Shaping a minibinder against a STAS domain protein

The target, a STAS domain-containing protein from Nisaea: MTIIVQSSNTDHDISICGAFDAALAFEAKSAFQLVIDAGGNVRLDMSKTDFIDSSGIGAIVFLYKRLVMQSRTLELHGVNGQPRDLIAMLRLDRAIPTNPLAA

The starting binder, 93 residues long: MDLYELLEETLPEVLGIDEEDLFVIEASAGVLMVEVSLYDEDDNYTNRFFVLEPDEDGDYIKVNTFFGYSPSIERVVRNNPEAVVAAIKELLQ

Folding the sequences together gives this model.
Amino acid sequence: MTIIVQSSNTDHDISICGAFDAALAFEAKSAFQLVIDAGGNVRLDMSKTDFIDSSGIGAIVFLYKRLVMQSRTLELHGVNGQPRDLIAMLRLDRAIPTNPLAA
Amino acid sequence: MDLYELLEETLPEVLGIDEEDLFVIEASAGVLMVEVSLYDEDDNYTNRFFVLEPDEDGDYIKVNTFFGYSPSIERVVRNNPEAVVAAIKELLQ
Repeated sequence: MTIIVQSSNTDHDISICGAFDAALAFEAKSAFQLVIDAGGNVRLDMSKTDFIDSSGIGAIVFLYKRLVMQSRTLELHGVNGQPRDLIAMLRLDRAIPTNPLAA
Repeated sequence: MDLYELLEETLPEVLGIDEEDLFVIEASAGVLMVEVSLYDEDDNYTNRFFVLEPDEDGDYIKVNTFFGYSPSIERVVRNNPEAVVAAIKELLQ
């Protein structure tokens, strides 16, 4: 279970590897808070995320609402498999750009 | 009063939660995603998601709830505020 943050200028790329469950969501909240405090736009790379549950979705929503309040953007990249299915069922892909082509 | 405003104004009180423990996203026109944050007496966190979608004619609303990684149950109710709130409260039990 690995979270990798890479920052360039003020923008951040965050990679979520493995199962985005309650354990990883707990760790992710701390990393997300540091990025929220730093400013800049955020790309969440989920290409190696093979599972997500309501805790993982809650962590994404936690990040999203705090970025939107500051007129900052969140994009989800590489979303596939079960995580893509759940994000679509929740209609989150209608609100949060998911797998945008120009990447 | 539309559904978005009703949920923000009344649902926290009906559910007995703080306003900050309810978050509503308008995913597309007329379609809402609702997150309810819940804490037990030991501060153990959990959350529930609801998707509210009006039918084609707008007479009914589908209330889907999501727990874990898949929907658990669906309710179809009349498109009125009291019916929607009652459905959410029932599904939280």

The target site is mostly helical, running from Ser54 to Lys65 and from Leu86 to Ala95, with Asp53 and Arg91 in loops. Nothing here was tested at the bench: all structures and binding effects are computed. Each variant is compared with the parent sequence, the best design so far. Mutations are always in the binder.

Q: Binder Arg48 has no steady target contact, and loop residue Tyr69 rests on target Phe51. Would Arg48Val with Tyr69Thr hurt the binder's predicted grip?

A: No, it would improve it, and this becomes the parent sequence. Thr69 touches target Phe51 and Asp53, while Val48 makes no steady contact. Binder Glu35 gains packing on target Val61, though binder Asn47 lets go of target Ser54. The smaller threonine may seat the loop better, but neither mutation is tested alone.

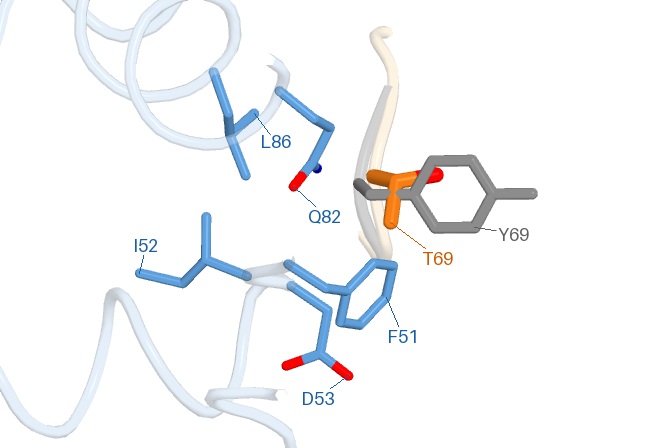
Tyr69Thr near target Phe51 and Asp53, with the old side chain gray, the new one orange and target residues blue. Throughout, dashed lines are the polar contacts of just the one model drawn; the text counts only contacts that most of the models share.

Q: Binder Glu20, in a loop, grazes target Lys65, and Glu35, in strand 2, lies against target Val61. Is predicted binding enhanced by Glu20His with Glu35Leu?

A: No, greatly diminished. His20 has no steady contact, and Leu35 still meets Val61. The binder gains hydrogen bonds to Lys65 but loses packing on target Arg91 and Arg94. Removing acids may be costly against this basic site.

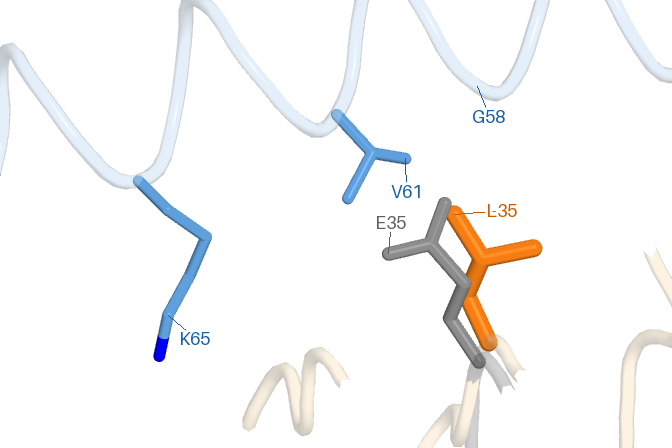
Glu35Leu beside target Gly58, Val61 and Lys65.

Q: In binder strand 3, Val51 sits on target Leu90, and Glu53 forms salt bridges with target Arg91 and Arg94. Would Val51Ala with Glu53Lys make predicted binding worse or better?

A: Much worse. No reliable binding arrangement emerges. Alanine probably covers Leu90 poorly, while lysine would repel the arginines.

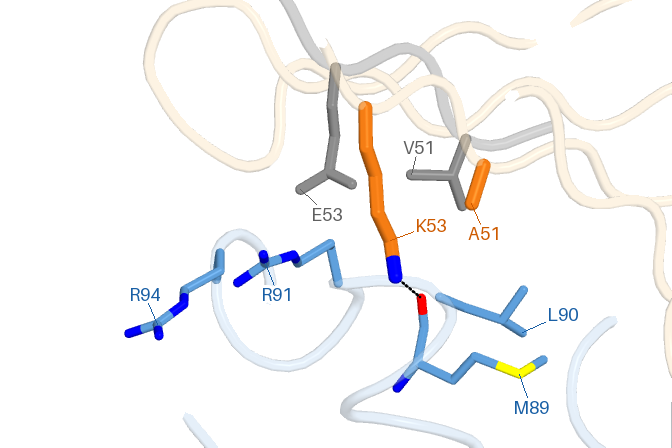
Val51Ala and Glu53Lys with target Leu90, Arg91 and Arg94.

Q: Binder Glu20 still brushes target Lys65, and Glu35 touches target Val61. In which direction does predicted binding move with Glu20Asp and Glu35Lys?

A: Sharply downward. Asp20 has no steady contact, and Lys35 lies on target Gly58 and Val61. Binder Gly68 loses its backbone-to-backbone hydrogen bond with target Ser54. Since position 20 stays acidic, suspicion falls on the charge reversal at 35.

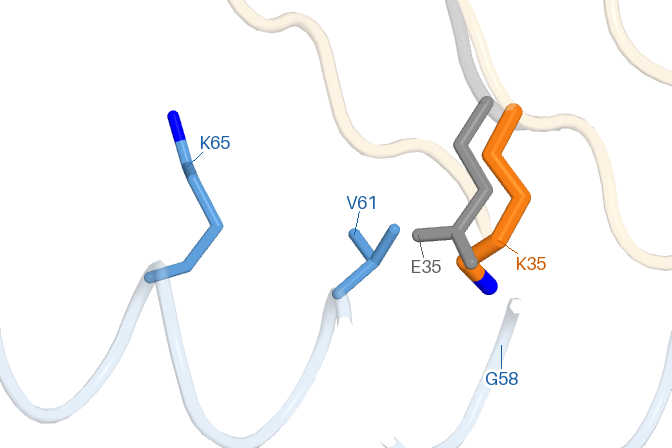
Glu35Lys beside target Gly58, Val61 and Lys65.

Q: Binder Phe23, in strand 1, covers target Val61 and Lys65, and loop residue Gly68 hydrogen-bonds to target Ser54 through its backbone. How would predicted binding shift with Phe23Gln and Gly68Asn?

A: It would probably strengthen, and both mutations join the parent sequence. Gln23 retains the Val61 contact. Asn68 nestles against Ser54, hydrogen-bonding to its side chain and backbone, which suggests that a small amide suits this polar spot. Binder Tyr4 and the Val24 backbone also gain hydrogen bonds to Lys65.

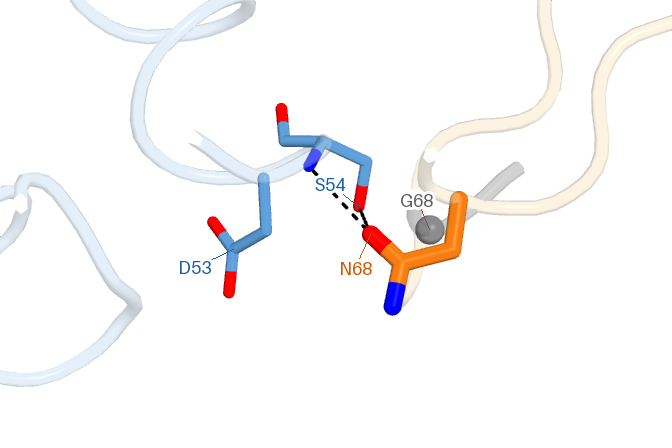
Gly68Asn beside target Asp53 and Ser54.

Q: In binder strand 3, Phe49 contacts target Ser54, Ile57 and Leu90, and Val51 also meets Leu90. How is predicted binding affected by Phe49Tyr with Val51Phe?

A: Very negatively. The binder finds no convincing placement. An added hydroxyl and an extra ring may overcrowd this largely nonpolar patch.

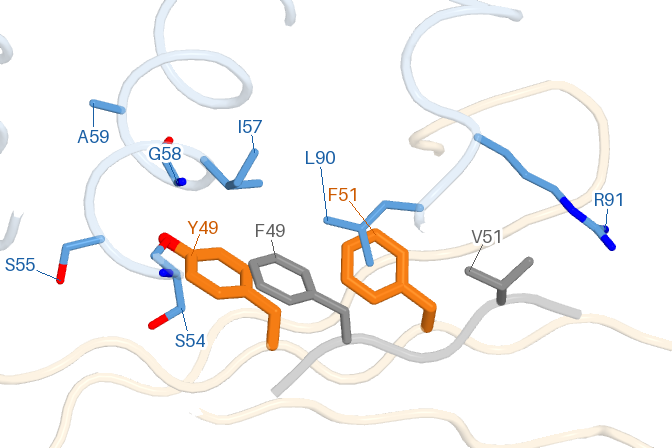
Phe49Tyr and Val51Phe with target Ser54, Ile57 and Leu90.

Q: Binder Val31, in strand 2, leans on target Arg91, and Asn68 hydrogen-bonds to target Ser54. Would Val31Glu with Asn68His hurt the modelled grip?

A: Yes, it would weaken it. Glu31 forms a salt bridge with target Arg94, but binder Ser28 and Glu53 lose their bonds to that arginine, and His68 has no steady contact. The new bridge seems merely to replace existing interactions, while the asparagine's hold on Ser54 is lost.

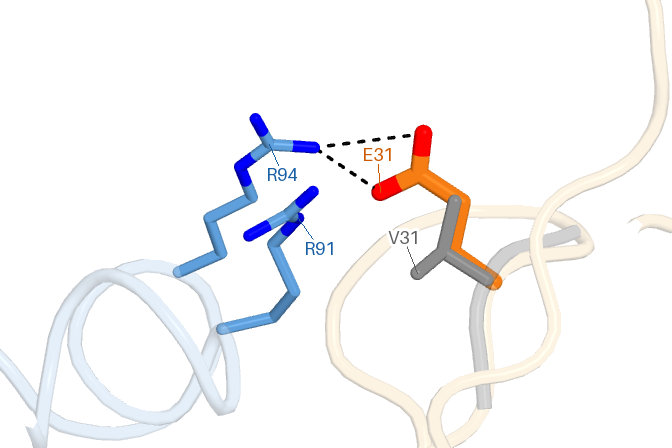
Val31Glu beside target Arg91 and Arg94.

Q: Binder Glu8, in helix 1, just reaches target Lys65, and Glu35 rests on target Val61. Is binding expected to be enhanced by Glu8Phe with Glu35Arg?

A: No, heavily diminished. Phe8 makes no steady contact, Arg35 only skims target Gly58, and binder Met33 comes off target Leu90. Leucine, lysine and arginine at 35 all accompany large losses, suggesting that the acid matters, although each comes with another mutation.

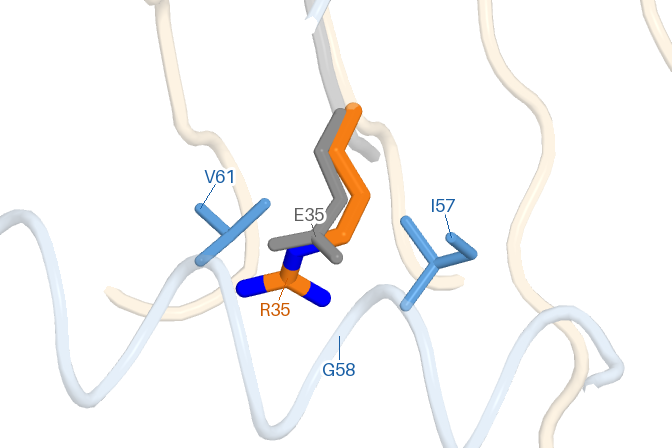
Glu35Arg beside target Ile57, Gly58 and Val61.

Q: Binder Val51 touches target Leu90, and Glu53 pairs with target Arg91 and Arg94. Would Val51Gln with Glu53Gly make computed binding worse or better?

A: Far worse, with no dependable docking. Glutamine brings a polar group to a nonpolar contact, and glycine removes the salt bridges and may loosen the strand.

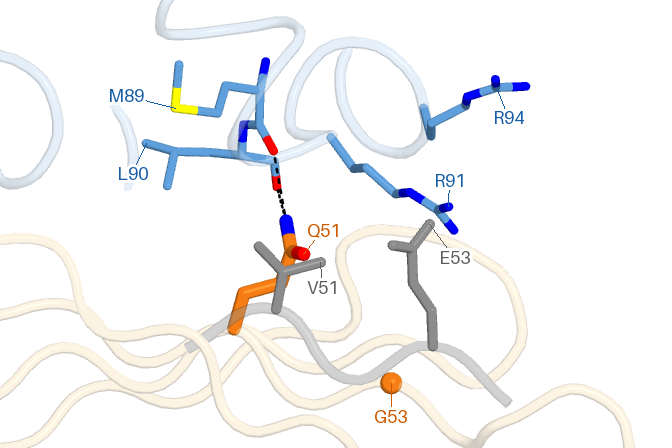
Val51Gln and Glu53Gly with target Leu90, Arg91 and Arg94.

Q: Binder Glu53 bridges target Arg91 and Arg94, while Phe66, in strand 4, lies on target Met89 and Leu90. Which way does predicted binding go with Glu53Gln and Phe66Tyr?

A: Steeply downward. The binder docks differently, with Gln53 hydrogen-bonded to the Met89 backbone and Tyr66 against target Gln82. Both mutations roughly preserve shape, so the lost charge or added hydroxyl is the likely cause.

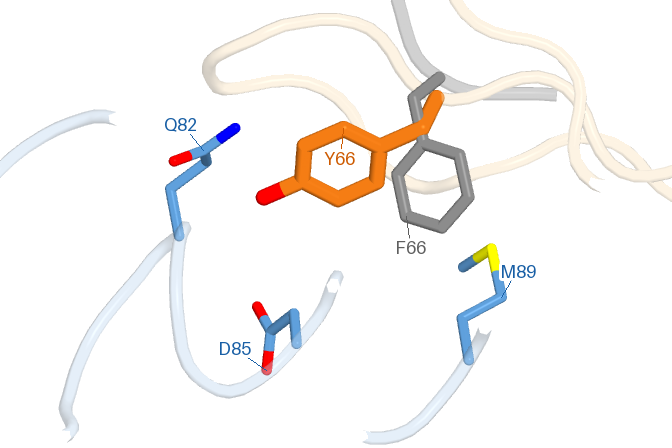
Phe66Tyr near target Gln82, Asp85 and Met89, with the old binder laid onto the new pose.

Q: In binder strand 1, Ala27 touches target Arg91 and shares a backbone hydrogen bond with target Ala95, while Ser28 hydrogen-bonds to target Arg94. How would modelled binding shift with Ala27Lys and Ser28Pro?

A: It would likely weaken greatly, and no trustworthy complex forms. Lysine adds bulk and positive charge near the arginines, and proline, lacking a hydroxyl and a backbone NH, may disrupt the hydrogen bonding.

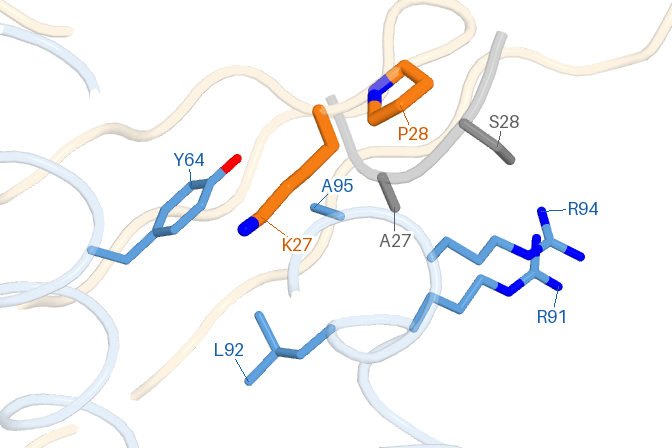
Ala27Lys and Ser28Pro with target Arg91, Arg94 and Ala95.

Q: Binder Phe49 spans target Ser54, Ile57 and Leu90, with Val51 alongside on Leu90. How is predicted binding affected by Phe49Trp with Val51Asp?

A: Very negatively, leaving the binder's position uncertain. Tryptophan may be too large, and burying aspartate against leucine is usually expensive. Smaller, larger, polar and charged replacements for Val51 all fare badly, though none is tested alone.

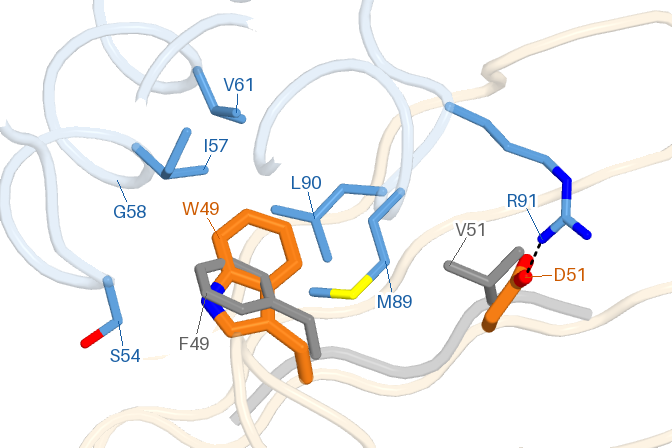
Phe49Trp and Val51Asp with target Ile57, Leu90 and Arg91.

Q: Binder Ile25, in strand 1, sits against target Val61 and Tyr64, and Asn68 bonds to target Ser54. Would Ile25Tyr with Asn68Leu hurt the predicted grip?

A: Yes, severely, and no credible binding mode appears. Tyrosine may crowd the target helix, and leucine cannot supply asparagine's side-chain hydrogen bonds.

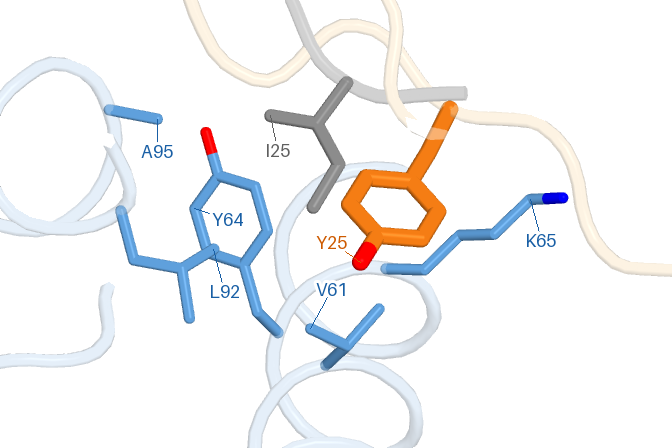
Ile25Tyr beside target Val61, Tyr64 and Lys65.

Q: Binder Val31 contacts target Arg91, and Tyr45, in strand 3, hydrogen-bonds to target Lys29. Is computed binding enhanced by Val31Arg with Tyr45Met?

A: No, diminished. Arg31 still touches Arg91, but its positive charge lies close to both that residue and target Arg94, so repulsion is plausible. Met45 has no steady contact, and binder Ala27 and Ser28 lose their hydrogen bonds to the target.

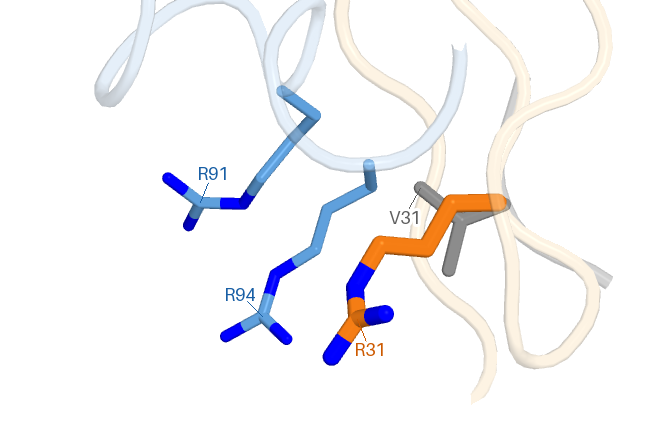
Val31Arg beside target Arg91 and Arg94.

Q: Binder Glu8 grazes target Lys65, and Val31 rests on target Arg91. Would Glu8Asp with Val31Ile make predicted binding worse or better?

A: Better, and this becomes the parent sequence. Asp8 has no steady contact, and Ile31 only brushes target Arg91 and Arg94. Binder Gln23 gains packing on Lys65, and Ala27 settles against target Arg94 and Ala95, while Ile25 leaves target Tyr64. These mixed changes do not clearly explain the gain.

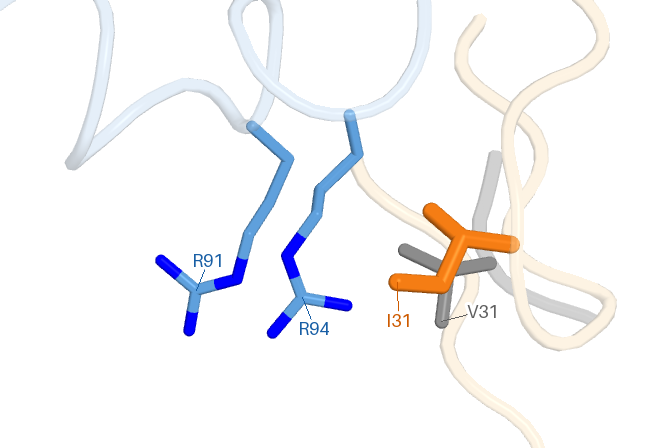
Val31Ile beside target Arg91 and Arg94.

Q: Binder Ser28 shares a backbone hydrogen bond with target Arg94, and loop residue Asn80 has no steady target contact. In which direction does predicted binding move with Ser28Thr and Asn80Asp?

A: Downward. Thr28 keeps the bond and Asp80 remains without a steady partner, so the contacts leave the decline unexplained.

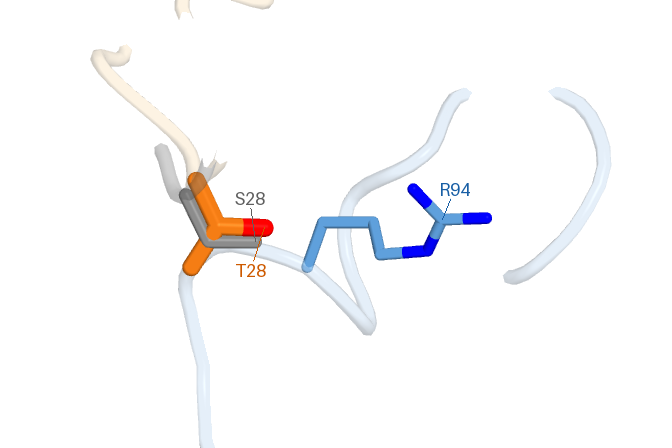
Ser28Thr beside target Arg94.

The best design carries Glu8Asp, Phe23Gln, Val31Ile, Arg48Val, Gly68Asn and Tyr69Thr. It is predicted to bind far better than the starting binder, with a confidently modelled interface.

Its sequence: MDLYELLDETLPEVLGIDEEDLQVIEASAGILMVEVSLYDEDDNYTNVFFVLEPDEDGDYIKVNTFFNTSPSIERVVRNNPEAVVAAIKELLQ

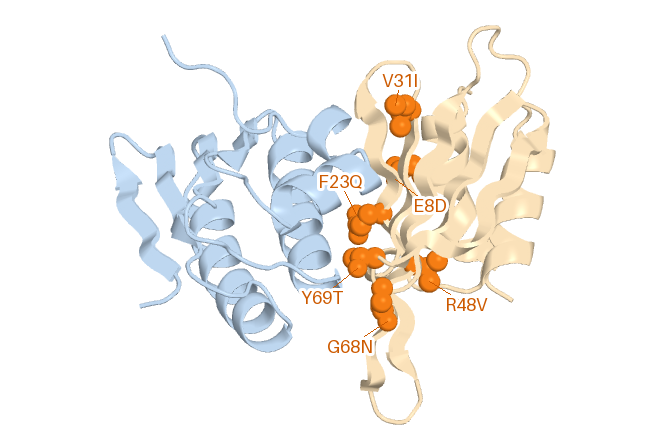
The final complex, with the target pale blue, the binder pale orange and side chains that differ from the start as orange spheres.

What does this target want? With the caution that every mutation comes in a pair, the predictions favor a nonpolar center of binder Phe49, Val51 and Phe66 over target Met89, Leu90 and Leu92. Around it, they favor binder Glu53 paired with target Arg91, and binder Glu35 and Ile25 against target Val61. They also favor small residues at binder positions 27 and 28 beside target Arg94, a branched nonpolar residue at 31, and Asn68 and Thr69 at target Ser54. Binder Gln23, Tyr4 and the Val24 backbone engage target Lys65.

The predictions argue against resizing the central side chains or making them polar, removing the acids at binder positions 35 and 53, giving up Asn68's hydrogen bonding, and placing positive charge near the target's arginines.